Interviewer: How does a binder hold a strand where acidic and greasy side chains sit side by side? That is the problem posed by this PepSY domain-containing protein from Rhodobacterales. Our binder is a nanobody, and both chains are numbered sequentially.

Target: MTRAIALIAAVLAGPALADDDCFVPMADWHPRAAVAEMAQDQGWTVRRIKIDDGCYEIKGRDQTGRRVEVKLHPGTLEVIEIEYDEEDDDD

Starting nanobody: QVQLQESGGGLVQAGGSLRLSCAASGSRKIAIYMGWYRQAPGKEREFVAAIYVNTKPNYADSVKGRFTISRDNAKNTVYLQMNSLKPEDTAVYYCAVRFTASSTKEYWGQGTQVTVSS

Here is the predicted structure of the unmutated complex.
Amino acid sequence: MTRAIALIAAVLAGPALADDDCFVPMADWHPRAAVAEMAQDQGWTVRRIKIDDGCYEIKGRDQTGRRVEVKLHPGTLEVIEIEYDEEDDDD
Amino acid sequence: QVQLQESGGGLVQAGGSLRLSCAASGSRKIAIYMGWYRQAPGKEREFVAAIYVNTKPNYADSVKGRFTISRDNAKNTVYLQMNSLKPEDTAVYYCAVRFTASSTKEYWGQGTQVTVSS
């Protein structure tokens, strides 16, 4: 009986993420406008929204003015990754 | 590379409070999931609480209403405020983090002892 593995995965995974890696059919994508609205609700200043490896990517600034790159699942708009961008690069 | 530094454990009487902290360093990524687990001697490790980067926290039923998890993204740090402590809360408390939702790679702290005397 190997049920213990499922318990461990559920604990750290949080809500279920359907992320097999941003490999989402186009019909299931949220529109770019929804991405912009979500970013605004978070208080982020959006510089650019692009697609990277099948995910949405927001380049912008967080509430404190730090540059961030945010990777979002296009089907759920859940956050996959947030990385601070060092101040030595505007691109 | 990535290091987790836990602090705040100790000995406290039943009904008391402790606040645990865990700071993640060595990454420019903000941890997407941060959580706390505990393990009492002779028992399996069990889930205590977890917090996703921008959603409501989750708690084990045994700690709901007594423990509060929170995070400071600027410091990449998770906290566990433990109130109304009971002897059954005695355990080593471990923090765990994941830096991306698309990976199962977990980073674990060394653990901090919490002992609640009756």

Designer: It has to cover nonpolar surface without stranding charges or backbone hydrogen-bonding groups. Every structure and outcome here is computed, not measured. Mutated residues are always the binder's, and the residues they touch are the target's.

Interviewer: Binder I30 in CDR1 pairs backbones with target I82 and rests against I82 and Y84, while S102 in CDR3 grazes D19 and I80. How would I30→M/S102→R change the interaction?

Designer: It likely wouldn't change the predicted strength, so the starting design remains the current lead. M30 keeps the same contacts, and R102 touches I80 and hydrogen-bonds to the D21 backbone. The binder shifts and loses packing on target L12, perhaps offsetting that gain.

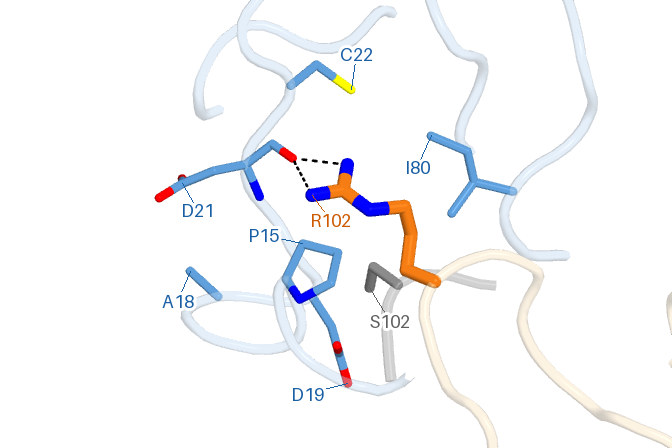
S102→R near target D19, D21 and I80, with the old side chain gray, the new one orange and target residues blue. Only one of the repeated predictions is pictured each time, with dashes for its possible hydrogen bonds; only those that persist from model to model count as bonds in the text.

Interviewer: R28 salt-bridges to target E83, Y33 and Y52 hydrogen-bond to the backbones of A13 and V79, and F99 skims I80 and E81. Tell me whether R28→T/Y33→F/Y52→S/F99→Q affects binding.

Designer: It seems to: predicted binding weakens sharply. No reliable arrangement emerges, but removing a positive charge and Y33's hydroxyl could cost polar anchors.

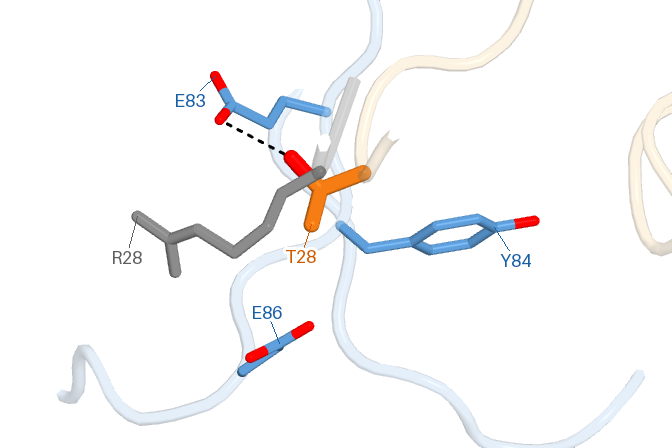
R28→T beside target E83, Y84 and E86.

Interviewer: K29 salt-bridges to target E81, and N54 in CDR2 brushes M38, Q42 and V79. Would K29→L/I30→F/Y52→N/N54→R be worth keeping?

Designer: No, predicted binding declines steeply, and the binder's placement becomes uncertain. Leucine cannot pair with a carboxylate, which may contribute.

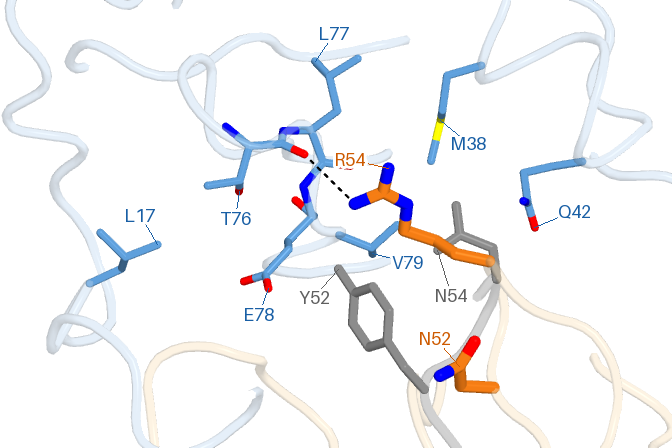
N54→R and Y52→N near target M38, Q42, E78 and V79.

Interviewer: I32 lies against target I80, E81 and I82, while A96 and E106 contact L12. If we make R28→K/I32→Y/A96→W/E106→Y, do we lose affinity?

Designer: Yes, predicted affinity falls a long way, with no dependable binding mode. Three new aromatic rings may crowd the interface.

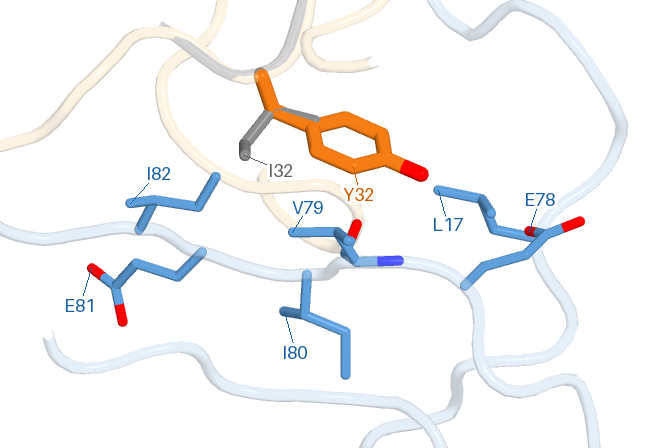
I32→Y, overlaid on the earlier pose, beside target I80, E81 and I82.

Interviewer: A101 touches target L17 and I80 and makes a backbone hydrogen bond with I80. Would N54→R/A101→P strengthen the grip?

Designer: No, it weakens the modelled grip and leaves the geometry unresolved. Proline lacks an amide hydrogen and restricts the backbone, so it might disturb that pairing.

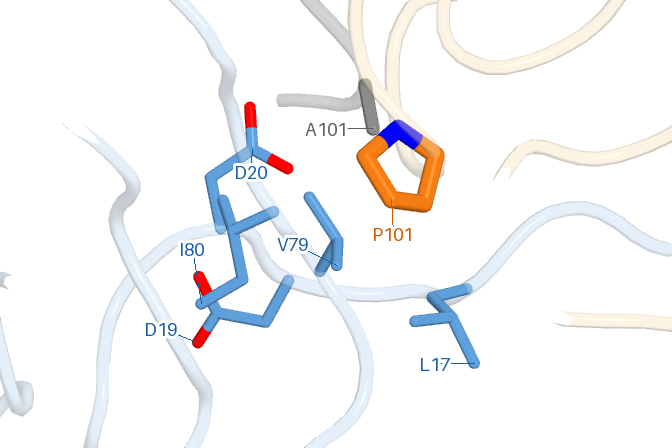
A101→P near target L17, V79 and I80.

Interviewer: Take the same alanine, plus E106 against target L12. How would A101→Y/E106→W change the interaction?

Designer: It would weaken it greatly, by prediction. With no trustworthy structure, I can only suspect that one or both rings are too bulky.

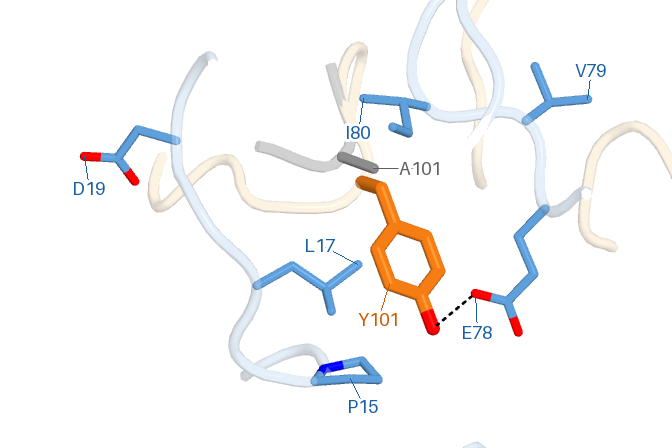
A101→Y near target L17, E78 and I80.

Interviewer: Y33 lies against target A13 and G14, and T100 hydrogen-bonds to the I80 backbone. Does Y33→H/T100→G affect binding?

Designer: It seems to: computed binding weakens, and the complex is poorly defined. Glycine removes a hydroxyl and may loosen CDR3.

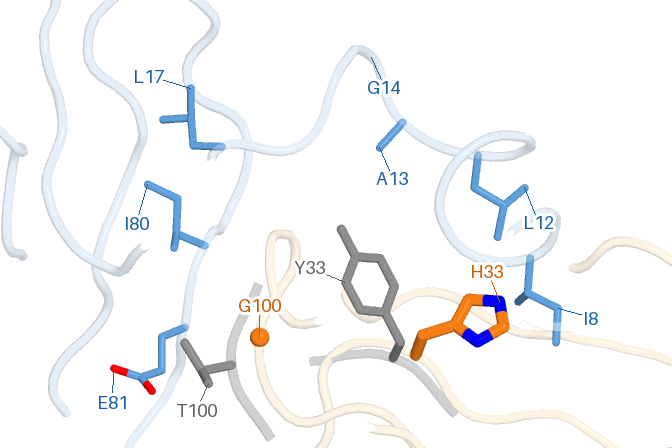
Y33→H and T100→G near target A13, G14 and I80.

Interviewer: I30 covers target I82 and Y84, while N54 has only glancing contacts. If I30→R/N54→G were adopted, would it be worth keeping?

Designer: No, predicted binding drops heavily, without a convincing placement. Arginine may put a charge on a patch that prefers hydrocarbon, though the glycine could also matter.

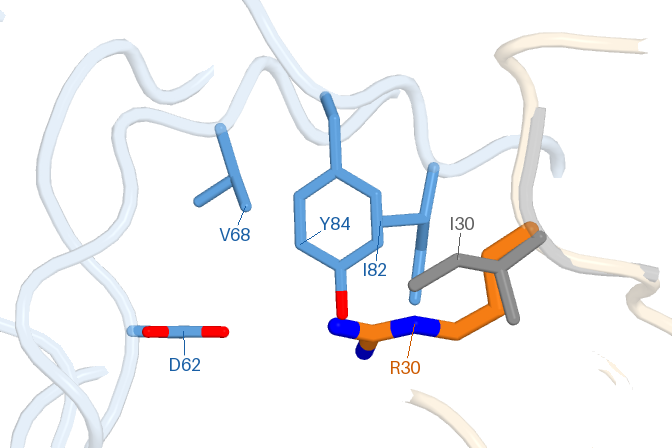
I30→R, overlaid on the earlier pose, near target I82 and Y84.

Interviewer: Y33 meets target A13, and T100, A101 and S102 gather around I80. Does Y33→W/T100→V/A101→V/S102→Q cost affinity?

Designer: Yes, predicted affinity falls, and the binder finds no clear position. Valine mimics threonine's shape without its hydroxyl, so a lost hydrogen bond is one candidate.

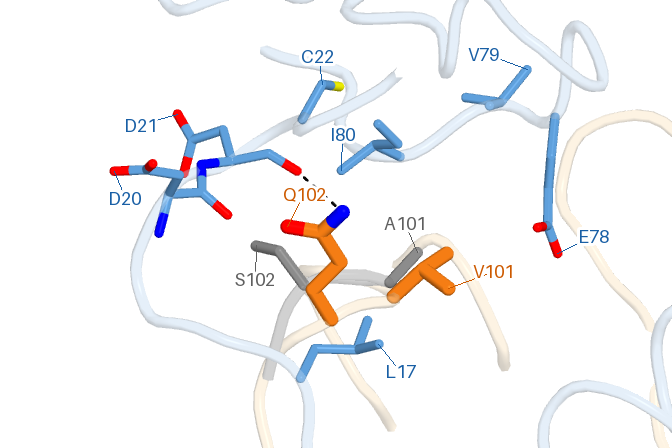
A101→V and S102→Q near target L17, D21 and I80.

Interviewer: Besides its salt bridge, R28 pairs backbones with target Y84 and touches E86, while I32 sits on the strand. Would R28→Y/I32→W strengthen the grip?

Designer: No, it is expected to weaken it severely. The contacts cannot be read reliably, but lost charge at 28 and crowding at 32 are both plausible.

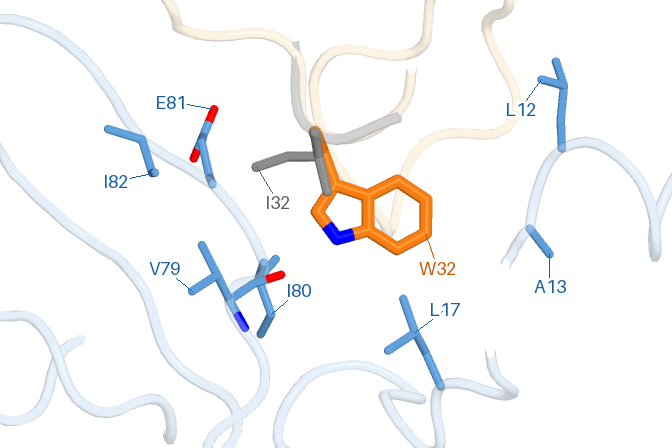
I32→W, overlaid on the earlier pose, beside target I80, E81 and I82.

Interviewer: R98 leans on target L12, next to Y33's partner A13. How would Y33→H/R98→F change the interaction?

Designer: It would weaken predicted binding, and no settled structure explains why. Both designs with H33 fare worse, but neither isolates it.

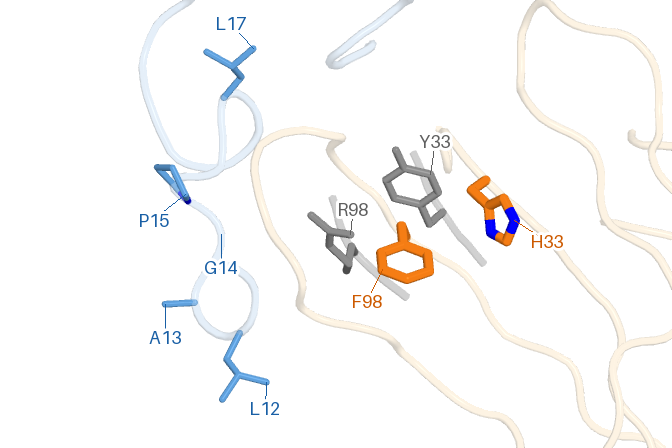
Y33→H and R98→F near target L12, A13 and G14.

Interviewer: I32 and Y52 contact the target around I80 and V79, while F99 and S102 hardly reach it. Tell me whether I32→K/Y52→F/F99→Y/S102→A affects binding.

Designer: It seems to: modelled binding weakens drastically, with the placement in doubt. Lysine may sit badly among the target's isoleucines, and phenylalanine cannot keep Y52's hydrogen bond.

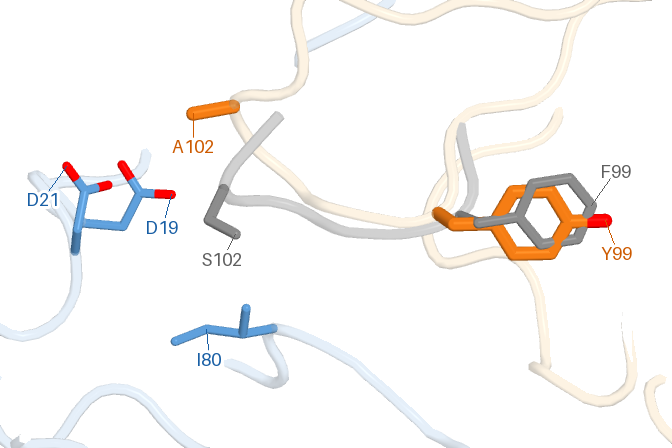
S102→A and F99→Y, overlaid on the earlier pose, near target D19, D21 and I80.

Interviewer: Y33 and Y52 bond to the target backbone, N54 brushes M38, Q42 and V79, and A101 holds I80. Would Y33→E/Y52→R/N54→L/A101→L be worth keeping?

Designer: Yes, predicted binding improves, and this becomes the current lead. E33 keeps the bond to A13 and touches L12. R52 salt-bridges to E78, and L54 settles against M38, Q42 and V79. L101 packs against E78 and I80 and pairs backbones with L17 and I80, while binder T100 gains a hydrogen bond to E81. Matched charge and fuller packing probably help, but no mutation can take sole credit.

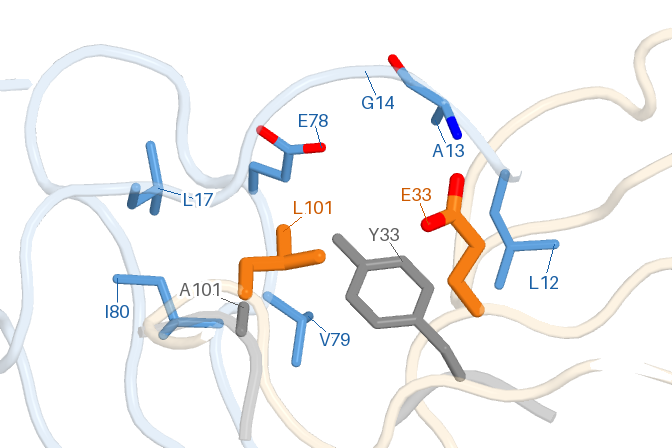
A101→L and Y33→E near target L12, A13, E78 and I80.

Interviewer: In the current lead, I32 contacts target I80, E81 and I82, and E106 only grazes A9 and A10. If we make I32→V/E106→R, do we lose affinity?

Designer: No, we gain predicted affinity, and both mutations join the current lead. V32 keeps I80 and E81, while R106 has no lasting partner. The binder shifts, R52 packs against E78, and T100 loses its bond to the I80 backbone. The contacts don't clearly explain the gain; a smaller residue may seat better, or added positive charge may suit this acidic target.

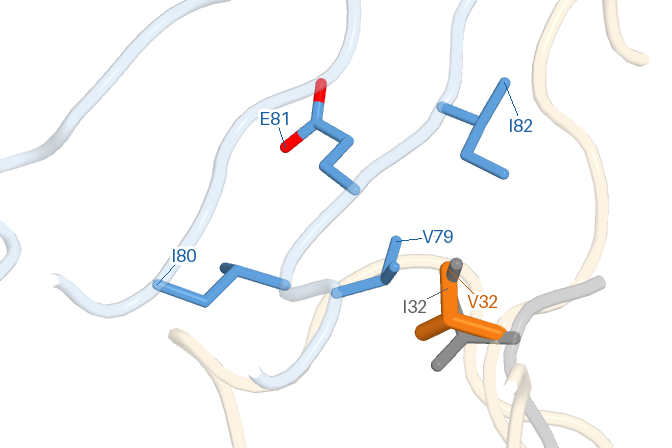
I32→V beside target I80, E81 and I82.

Interviewer: I30 and L54 cover nonpolar patches, T100 bonds to target E81, and L101 rests on E78 and I80. Would I30→T/L54→Q/T100→E/L101→M strengthen the grip?

Designer: No, the predicted grip is much weaker, with no credible pose. E100 could repel target E81, and T30 offers less nonpolar surface.

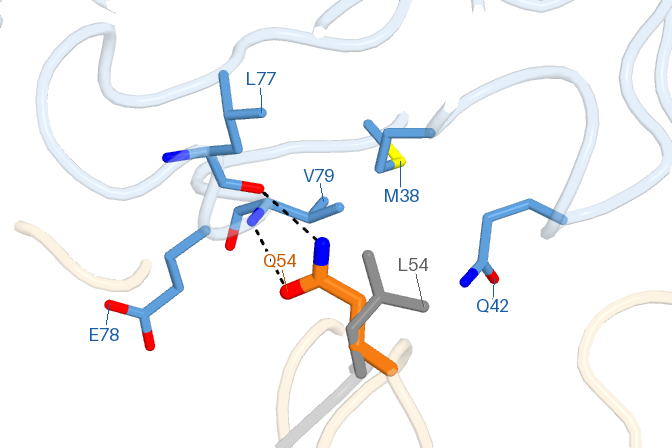
L54→Q near target M38, Q42 and V79.

Interviewer: R28 still engages target E83, Y84 and E86, and T100 holds E81. T55 just reaches E78, and S102 skims D21 and I80. How would R28→V/T55→V/T100→K/S102→N change the interaction?

Designer: It would weaken it substantially in the model. V28 keeps only the backbone pairing with Y84, V55 still barely reaches E78, and R52's packing there goes. N102 bonds to the D21 backbone, and K100 salt-bridges to D21 but approaches the target's positive K71. That repulsion and the lost R28 salt bridge may outweigh the new bonds.

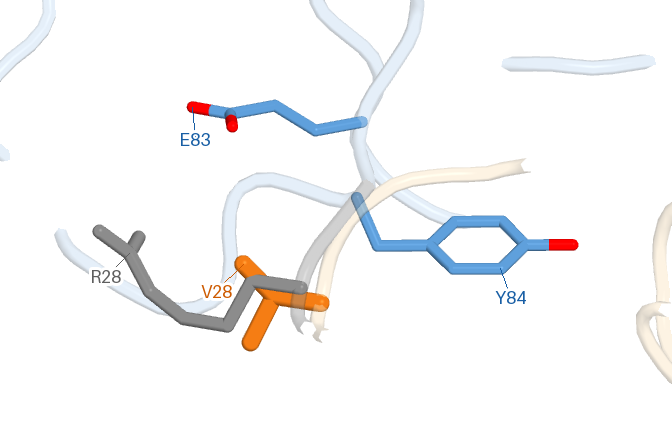
R28→V beside target E83 and Y84, with the old binder overlaid on the new pose.

Interviewer: K29 lies along target E81 and E83, bridging to E81, and I30 pairs with I82. Does K29→T/I30→V affect binding?

Designer: It seems to: predicted binding weakens dramatically. T29 makes no steady contact, V30 still touches I82 and Y84 but loses the backbone bond, and R52 again stops packing on E78. CDR1 probably suffers from losing both charge pairing and backbone pairing.

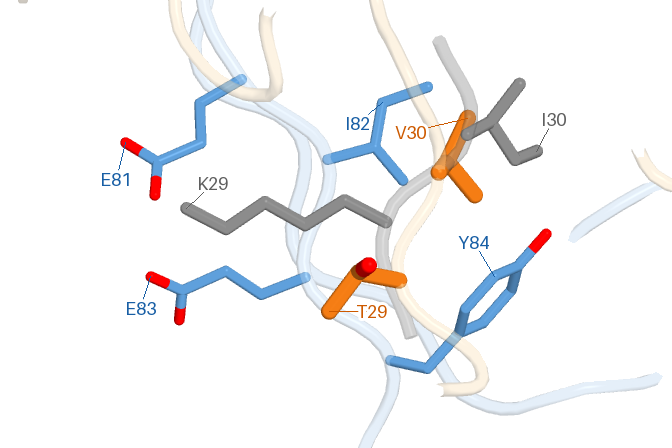
K29→T and I30→V along target E81, I82, E83 and Y84.

Interviewer: I30 holds target I82 and Y84, and L54 covers M38, Q42 and V79. If I30→M/L54→T were adopted, would it be worth keeping?

Designer: Yes, predicted binding improves, so both carry forward. M30 preserves the backbone bond and packing, T54 touches only M38, and R52 loses its packing on E78. These contacts don't explain the gain. Flexible methionine might fit better, but it brought no net benefit alongside S102→R, so the credit stays uncertain.

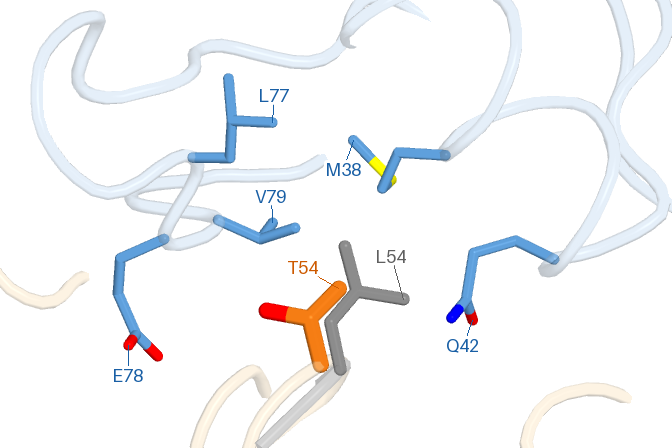
L54→T near target M38, Q42 and V79, with the old binder overlaid on the new pose.

Interviewer: Which design is best overall?

Designer: That last one, carrying I30→M/I32→V/Y33→E/Y52→R/N54→T/A101→L/E106→R. It is predicted to bind far better than the start, with moderate confidence in its interface.

Final nanobody: QVQLQESGGGLVQAGGSLRLSCAASGSRKMAVEMGWYRQAPGKEREFVAAIRVTTKPNYADSVKGRFTISRDNAKNTVYLQMNSLKPEDTAVYYCAVRFTLSSTKRYWGQGTQVTVSS

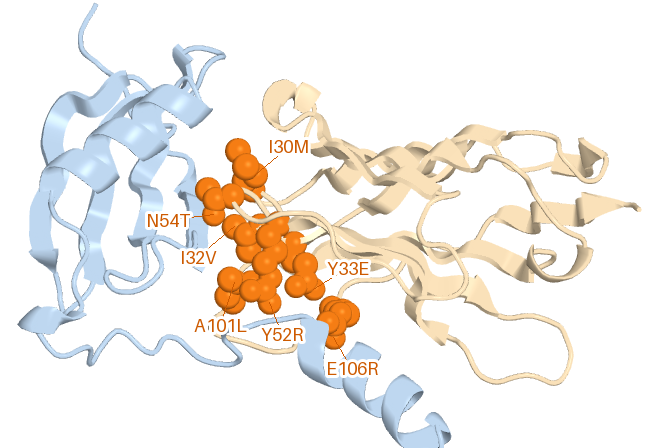
The final complex, with the target pale blue, the binder pale orange and side chains that differ from the start as orange spheres.

Interviewer: What does this target want from a binder?

Designer: The predictions favor backbone pairing along its strand, with binder R28, M30 and L101 meeting target Y84, I82 and I80. They favor positive side chains facing the glutamates: R28 near E83 and E86, K29 at E81, and R52 at E78, with T100 also hydrogen-bonding to E81. Aliphatic residues supply the packing: M30 against I82 and Y84, V32 and L101 against I80, and V53 against V79. A small threonine at 54 suffices beside M38.

They disfavor losing the positive charge at 28 or 29, aromatic or charged residues at 30 or 32, proline or tyrosine at 101, and replacing T100. Every mutation came with others, so these preferences remain inferences.